How can a small helical protein grip a surface where broad aromatic rings lie beside charged side chains and exposed backbone? That is the problem posed by this site on a bacterial cache domain-containing protein. Covering nonpolar surface is generally favorable, but polar groups that lose their water need new partners.

The target sequence is: MNKAADLINRKGKEAFQEFRVKGSEWFHGTTYLFVYDMNSKVLLNPAFPAREGTMVTGQKDANGKLFHDALIETAADKGSGWVDYMFPKPGQSTPSHKWTYVKSVKIDGEAGLVGSGFYPD

The starting design, an 85-residue minibinder, is: MKEAIEALEDLYSTVVRLGRNAGDISAIEKFEEVFKAARRLEREDKRLAGIIRRQLRGLEKAMRSGDVRDAERALKSFIDALKAN

Predicted structure:
Amino acid sequence: MNKAADLINRKGKEAFQEFRVKGSEWFHGTTYLFVYDMNSKVLLNPAFPAREGTMVTGQKDANGKLFHDALIETAADKGSGWVDYMFPKPGQSTPSHKWTYVKSVKIDGEAGLVGSGFYPD
Amino acid sequence: MKEAIEALEDLYSTVVRLGRNAGDISAIEKFEEVFKAARRLEREDKRLAGIIRRQLRGLEKAMRSGDVRDAERALKSFIDALKAN
């Protein structure tokens, strides 16, 4: 996460090209990075690319948790932290339990977050 | 059991070394390995299943708290519980 945040802080959106490379340290199996701006817009999600460009405020997981808002709040208030929620694994539609670590970043001078995690089950 | 203790000890030493930076991508993968190894042991050894479930819940609580000291304590507790059995 620190390496990904450093790349974003230095290169802005140009860092995203590396994060999309399937088979890389950033995108393999169920591991992927995602990036939001602080207006809840999805800037990067190589595992679910149709989500890019969408606004996610107010969306709930399968258990009713406002998980996007929790991720943004964690990055904005604490700078970094863990959040868990229900979300599909790459290539699946059925939600699974996911642990995500988010960290605040600057993306071409604008506030945002980068996240990555794992599915414990 | 050896696999689970090794994964836990590896994560524990990483968390102690990194402190507040324990969200490094290498540490995220070590958290994943701990959960995977613990779930395998839970399936393989029904005697330990209750202990493993309790210790995983403690680790998850520590992750939610945002305090790295809670994560250190939870990992130590988990290691000690497995070694005692």
């Amino acid at each position: 996460m620190n390496k990904a945040a450093d790349l974003i802080n230095r290169k802005g959106k140009e860092a995203f090209q590396e994060f999309r490379v399937k088979g890389s340290e950033w995108f393999h199996g169920t591991t992927y990075l995602f990036v939001y701006d602080m207006n809840s817009k999805v800037l990067l999600n190589p595992a679910f690319p149709a989500r890019e460009g969408t606004m996610v405020t107010g969306q709930k997981d399968a258990n009713g948790k406002l998980f996007h808002d929790a991720l943004i709040e964690t990055a904005a208030d604490k700078g970094s932290g863990w959040v868990d929620y229900m979300f599909p694994k790459p290539g699946q539609s059925t939600p699974s339990h996911k642990w995500t670590y988010v960290k605040s970043v600057k993306i071409d001078g604008e506030a945002g977050l980068v996240g990555s995690g794992f599915y414990p089950d | 059991m050896k696999e689970a203790i090794e994964a836990l000890e590896d994560l524990y030493s990483t968390v102690v070394r990194l402190g507040r930076n324990a969200g490094d991508i290498s540490a995220i993968e070590k958290f994943e390995e701990v959960f995977k190894a613990a779930r395998r042991l839970e399936r393989e050894d029904k005697r330990l299943a209750g202990i493993i479930r309790r210790q995983l819940r403690g680790l998850e609580k520590a992750m939610r708290s945002g305090d790295v000291r809670d994560a250190e304590r939870a990992l130590k507790s988990f290691i000690d519980a497995l070694k005692a059995n």

All structures and binding effects here are predictions, obtained by evaluating computer-modelled interfaces rather than by measurement.

At the start, the binder's second helix lays I25, I28, F31, E32 and F35 across a target surface that includes W26, W82, Y101 and F118. Its third helix brings E60, M63 and R64 against target W99. Every replacement is in the binder, and each mutant is built on the best design so far and compared with it.

What happens with I to V at position 25 together with E to K at position 60? The mutant is predicted to bind worse. The smaller valine still touches target W26, while lysine rests against target W99 without the hydrogen bond that glutamate made. Lysine cannot accept a bond from the tryptophan NH, a plausible cost, though either replacement could be responsible.

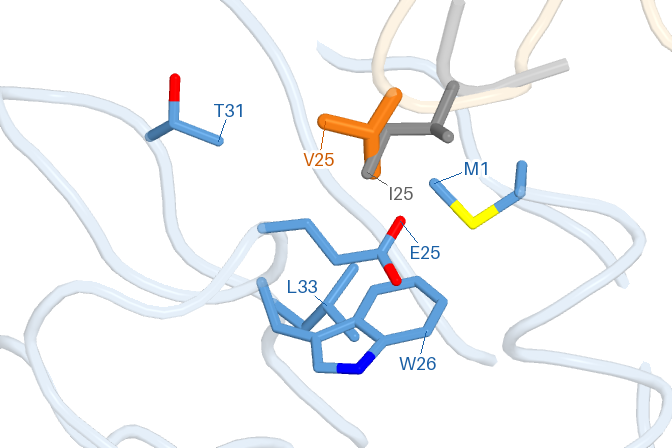
I to V at position 25 near target W26, T31 and L33, with the old side chain gray, the new one orange and target residues blue. These views use one predicted model apiece and draw its polar contacts as dashes; the text goes by what most predictions agree on, which may be fewer bonds.

Would E to I at position 60 alone suit the neighboring tryptophan? It is predicted to diminish binding. Isoleucine keeps contact with target W99 but cannot hydrogen-bond to it, and binder I28 loses touch with target Y101. A new bond from binder N21 to target N2 apparently fails to compensate.

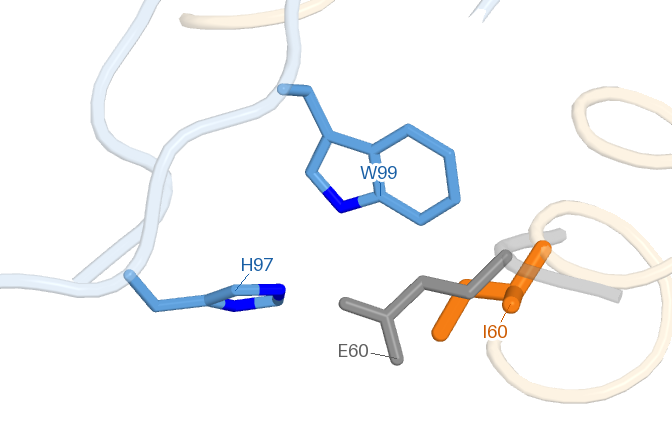
E to I at position 60, beside target H97 and W99.

How does the binder fare with E to D at position 32 and F to A at position 35? The pair is expected to reduce affinity. Aspartate still meets target F118, but alanine reaches only target P120, whereas phenylalanine covered both. Binder E60 also loses its bond to target W99. The missing aromatic contact is a likely contributor, although it is not tested alone.

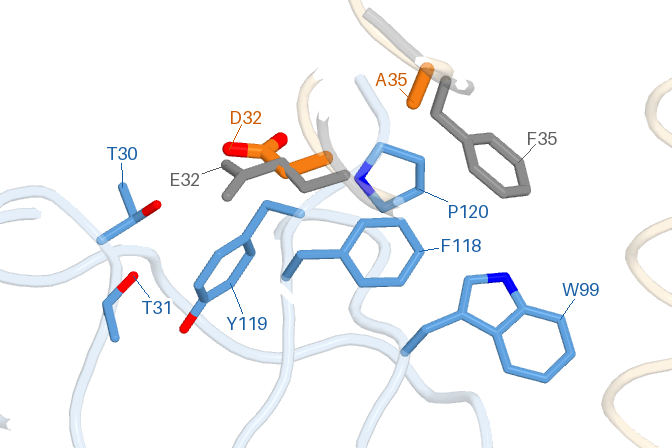
E to D at position 32 and F to A at position 35, near target F118 and P120.

What about E to P at position 29 with F to Y at position 35? This combination is predicted to be harmful. Tyrosine preserves the contacts with target F118 and P120, while proline gives up a glancing contact with target H28, and binder E60 again loses its hydrogen bond. Proline may disturb the helix, or the added hydroxyl may fit poorly.

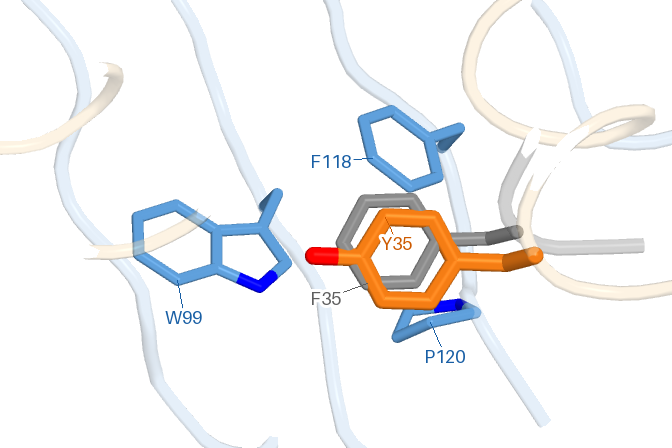
F to Y at position 35, near target W99, F118 and P120.

Does E to D at position 60, which keeps the charge, make a difference? The mutant is predicted to bind worse. Aspartate still hydrogen-bonds to target W99, but binder I25 and I28 lose contact with target W26 and Y101, respectively. Perhaps the shorter side chain holds its bond only by shifting the binder.

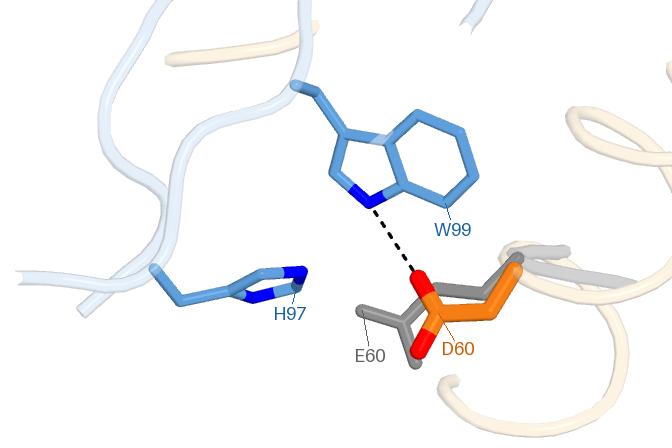
E to D at position 60, beside target H97 and W99.

What does A to V at position 27 do? It is predicted to boost binding, and this mutant becomes the best design so far. Neither residue makes lasting contact with the target, yet binder D24 gains hydrogen bonds to the backbone of target M1, N2 and K3. Valine may act indirectly, settling the loop that carries D24.

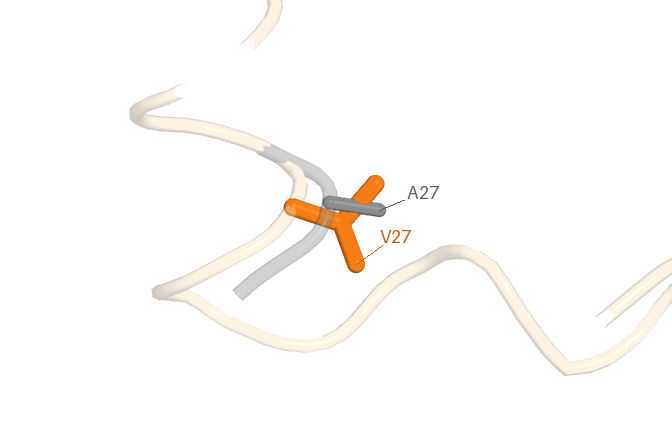
A to V at position 27, with no target residue near enough to be drawn.

With V27 in place, what follows from E to S at position 29 and R to K at position 64? Together they are expected to reduce affinity. Serine drops the hydrogen bond that binder E29 now makes to target H28. Lysine retains the salt bridge to target D84 and the contact with target W99, but binder D24 loses its bonds to the target backbone. Either loss could matter.

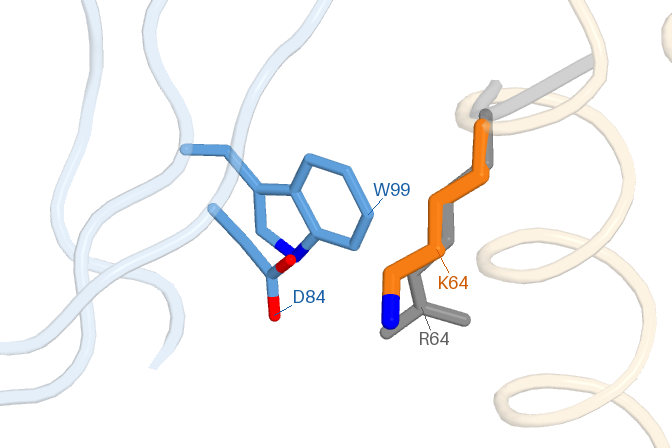
R to K at position 64, beside target D84 and W99.

How is G to A at position 23, in the binder's loop, received? It is predicted to diminish binding. Alanine keeps the backbone bond to target M1, adds another to target N2 and touches target Y101. However, binder D24 lets go of target N2 and K3, and binder I25 leaves target L33, so the local gains seem to come at the neighbors' expense.

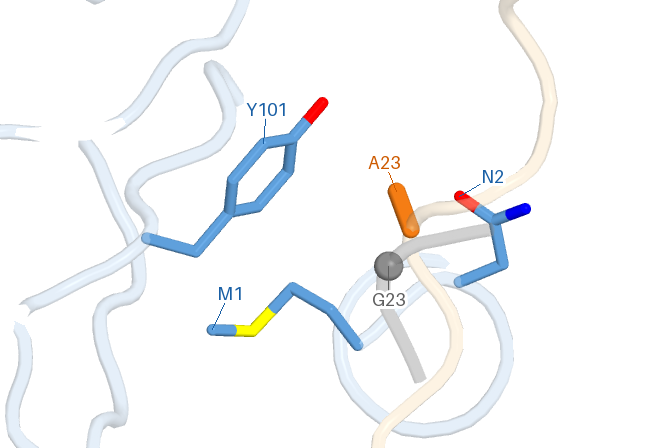
G to A at position 23, near target M1, N2 and Y101.

What comes of I to F at position 25 with K to M at position 36? Weaker binding is predicted. Phenylalanine meets target W26, T31 and L33, just as isoleucine does, while methionine loses lysine's faint contact with target Y119, P120 and D121. Binder D24 loses its bonds to the target backbone, possibly because the bulkier ring next door displaces it.

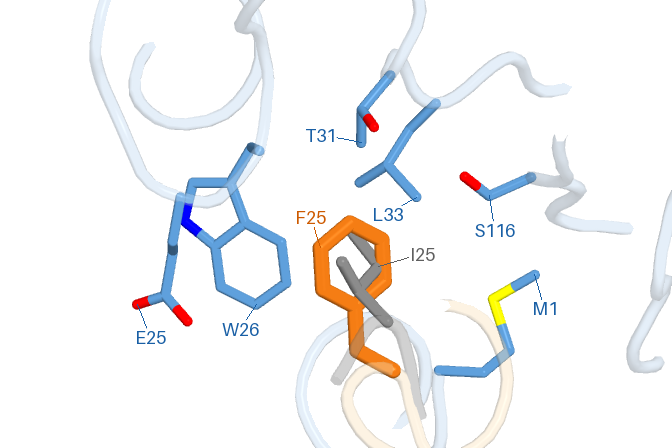
I to F at position 25, near target W26, T31 and L33.

How do F to L at position 31 and R to H at position 64 compare? The pair is predicted to be harmful. Leucine still lies against target W82 and F118. Histidine stays on target W99 but trades the salt bridge with target D84 for a hydrogen bond, as befits a mostly neutral side chain. That trade may contribute, as may the accompanying loss of binder D24's bonds.

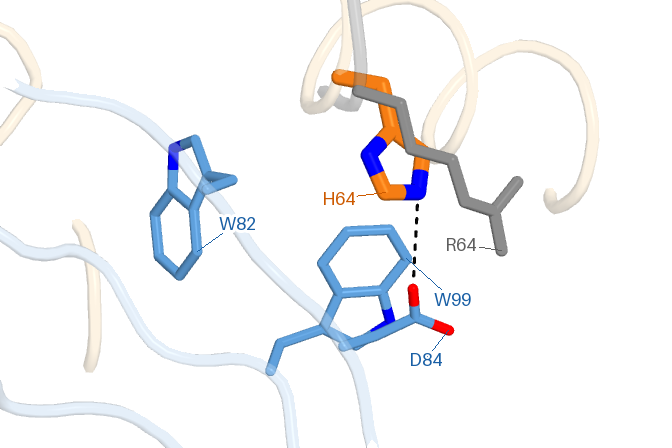
R to H at position 64, near target W82, D84 and W99.

What is the effect of I to Q at position 28 with M to I at position 63? This mutant is predicted to bind far worse. Glutamine hydrogen-bonds to target S116 and the G117 backbone but abandons target W82, Y101 and F118. Isoleucine at 63 also falls short of target F118. The new polar bonds appear to be poor payment for uncovering these rings.

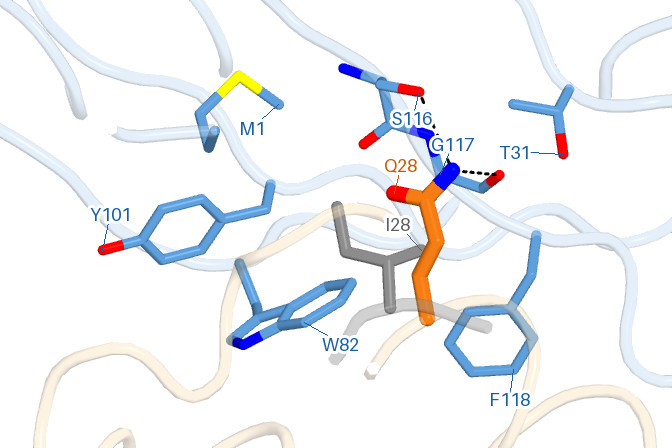
I to Q at position 28, among target W82, Y101, S116, G117 and F118.

Where do A to G at position 22 and R to H at position 39 lead? They are expected to enhance affinity, and both are carried forward. Glycine grazes target W82 and Y101, while histidine replaces the salt bridge to target D121 with a hydrogen bond. New bonds join the binder's N21 backbone to target W82, and binder K36 to the target's Y119 backbone. Glycine's flexibility may help the loop fit, but the credit cannot be assigned.

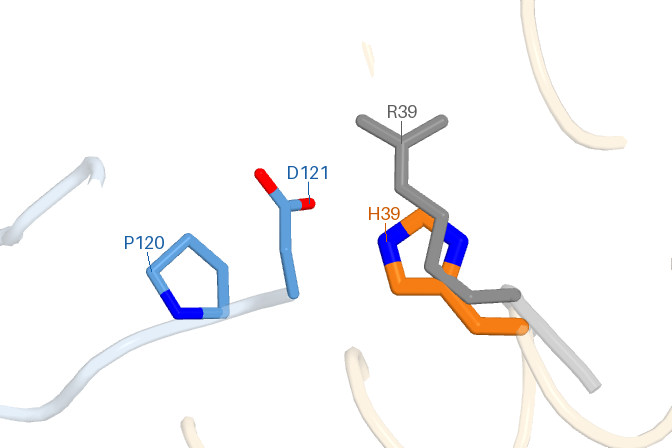
R to H at position 39, beside target P120 and D121.

Do I to L at position 25 and E to Q at position 32 matter? These conservative replacements are predicted to diminish binding. Leucine keeps target W26 and T31 but misses L33, while glutamine stays against target F118. Binder K36 also loses its bond to target Y119. Branching at 25, charge at 32 or both may be important.

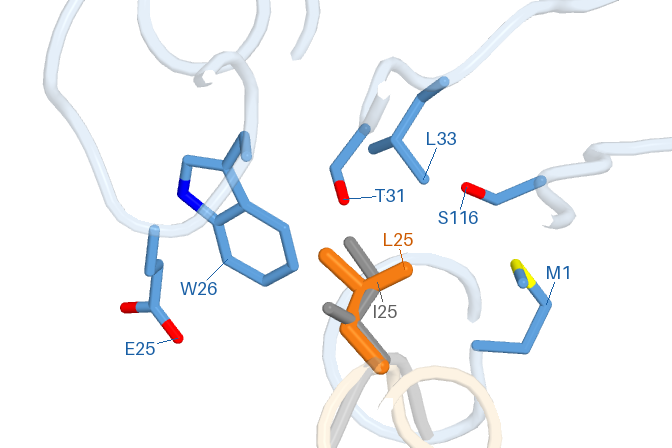
I to L at position 25, near target W26, T31 and L33.

What if G to S at position 23 accompanies M to Q at position 63? Affinity is expected to fall sharply. Serine adds a backbone bond to target N2, but binder D24 releases target M1 and N2. Glutamine, like isoleucine before it, touches target W82 and W99 without reaching F118, suggesting that methionine's long, flexible, nonpolar chain suits this spot. Neither replacement is isolated, however.

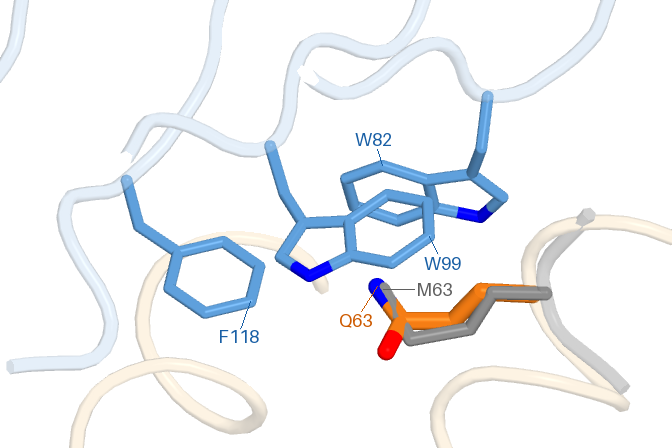
M to Q at position 63, among target W82, W99 and F118.

How does the loop respond to G to F at position 23? The replacement is predicted to be harmless, with binding about the same, and the best design so far stays as it is. Phenylalanine keeps the backbone bond to target M1 and leans on target W82 and Y101, while the binder's N21 backbone switches from target W82 to N2. Gains and losses may simply cancel.

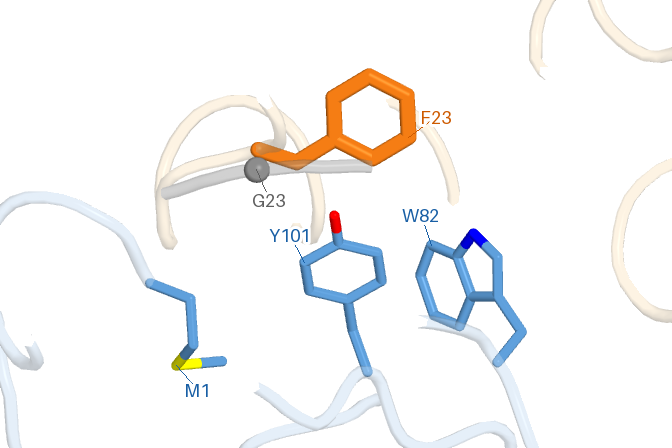
G to F at position 23, near target M1, W82 and Y101.

What results from F to M at position 31 and E to M at position 32? The pair is predicted to be very harmful. Both methionines touch target F118, but position 31 no longer reaches target W82. Binder N21, D24 and K36 also lose bonds to target W82, K3 and Y119, respectively. Removing the ring, the charge or both may unseat the helix.

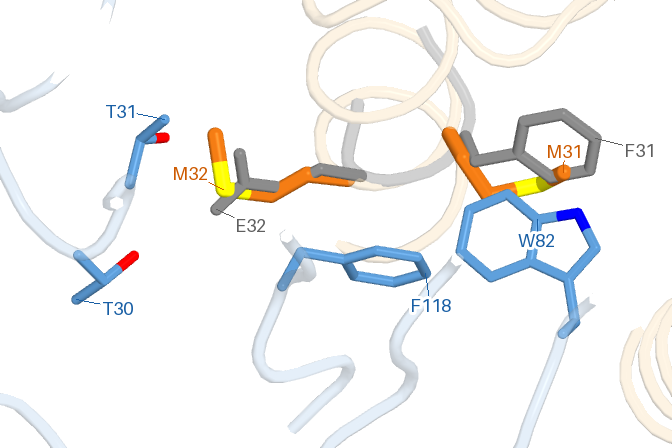
F to M at position 31 and E to M at position 32, near target W82 and F118.

And M to S at position 1 combined with G to F at position 23? This mutant is predicted to bind better and becomes the best design so far. Binder F23 again lies against target W82 and Y101, now with a bond from its backbone to Y101 as well. Binder position 1 has no stable target contact before or after, so the contacts do not explain why adding serine tips the balance.

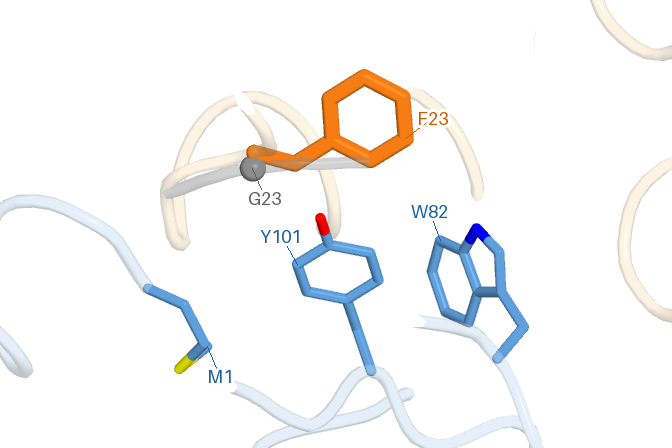
G to F at position 23, beside target M1, W82 and Y101.

How do D to Y at position 24 and E to L at position 60 fare? They are expected to reduce affinity greatly. Tyrosine merely touches target M1, giving up aspartate's bonds to the target's M1, N2 and K3 backbone, and leucine cannot hydrogen-bond to target W99. Binder F23 also loses its hold on target M1 and W82. Nonpolar contact seems a poor substitute for these carboxylates.

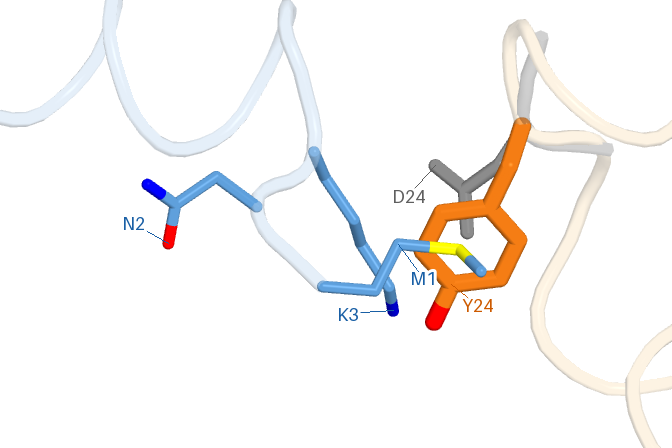
D to Y at position 24, near target M1, N2 and K3.

What happens with F to L at position 35 and K to E at position 36? The mutant is predicted to bind far worse. Beforehand, binder F35 covers target F118 and P120, and binder K36 bonds to the backbone of target Y119 and D121. The mutant cannot be placed reliably, so its contacts are unknown. Loss of the ring and repulsion from target D121 are only possible explanations.

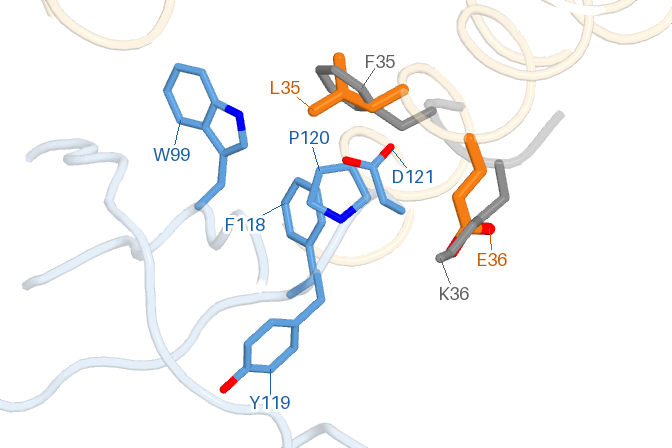
F to L at position 35 and K to E at position 36, near target F118, Y119, P120 and D121.

The best design overall carries M to S at position 1, A to G at position 22, G to F at position 23, A to V at position 27 and R to H at position 39. It is predicted to bind far better than the start, and its interface is modelled with confidence.

Its sequence is: SKEAIEALEDLYSTVVRLGRNGFDISVIEKFEEVFKAAHRLEREDKRLAGIIRRQLRGLEKAMRSGDVRDAERALKSFIDALKAN

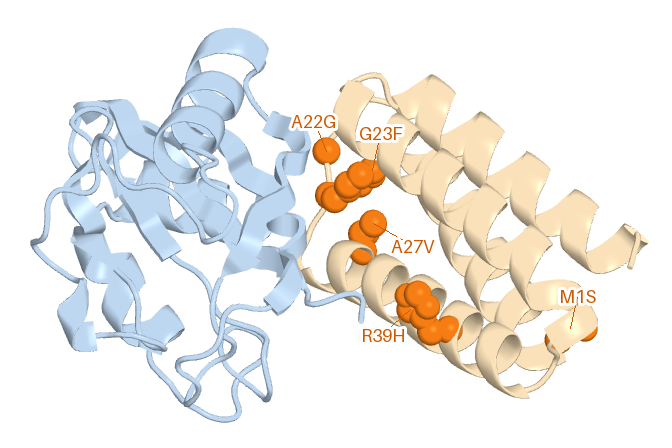
The whole final complex, with the target pale blue, the binder pale orange and side chains that differ from the start as orange spheres.

For this target, the predictions favor a closely fitted nonpolar core. Binder I28, F31, F35 and M63 together cover target W82, W99, Y101 and F118, while binder I25 fits against target W26, T31 and L33. Isoleucine is preferred at 25 and 28, phenylalanine at 31 and 35, and methionine at 63, although this evidence comes from paired replacements.

Around that core, they favor well-placed polar groups: binder D24 for the backbone at the start of the target chain, E60 with its full reach for target W99, E29 for target H28, K36 for the target backbone at Y119 and D121, and R64 for target D84. Binder G22, F23 and V27 appear to support the loop's fit. The changes to avoid, by these predictions, are shrinking the core or making it polar, shortening or removing the acid at 60, and adding contacts that cost D24 its hydrogen bonds.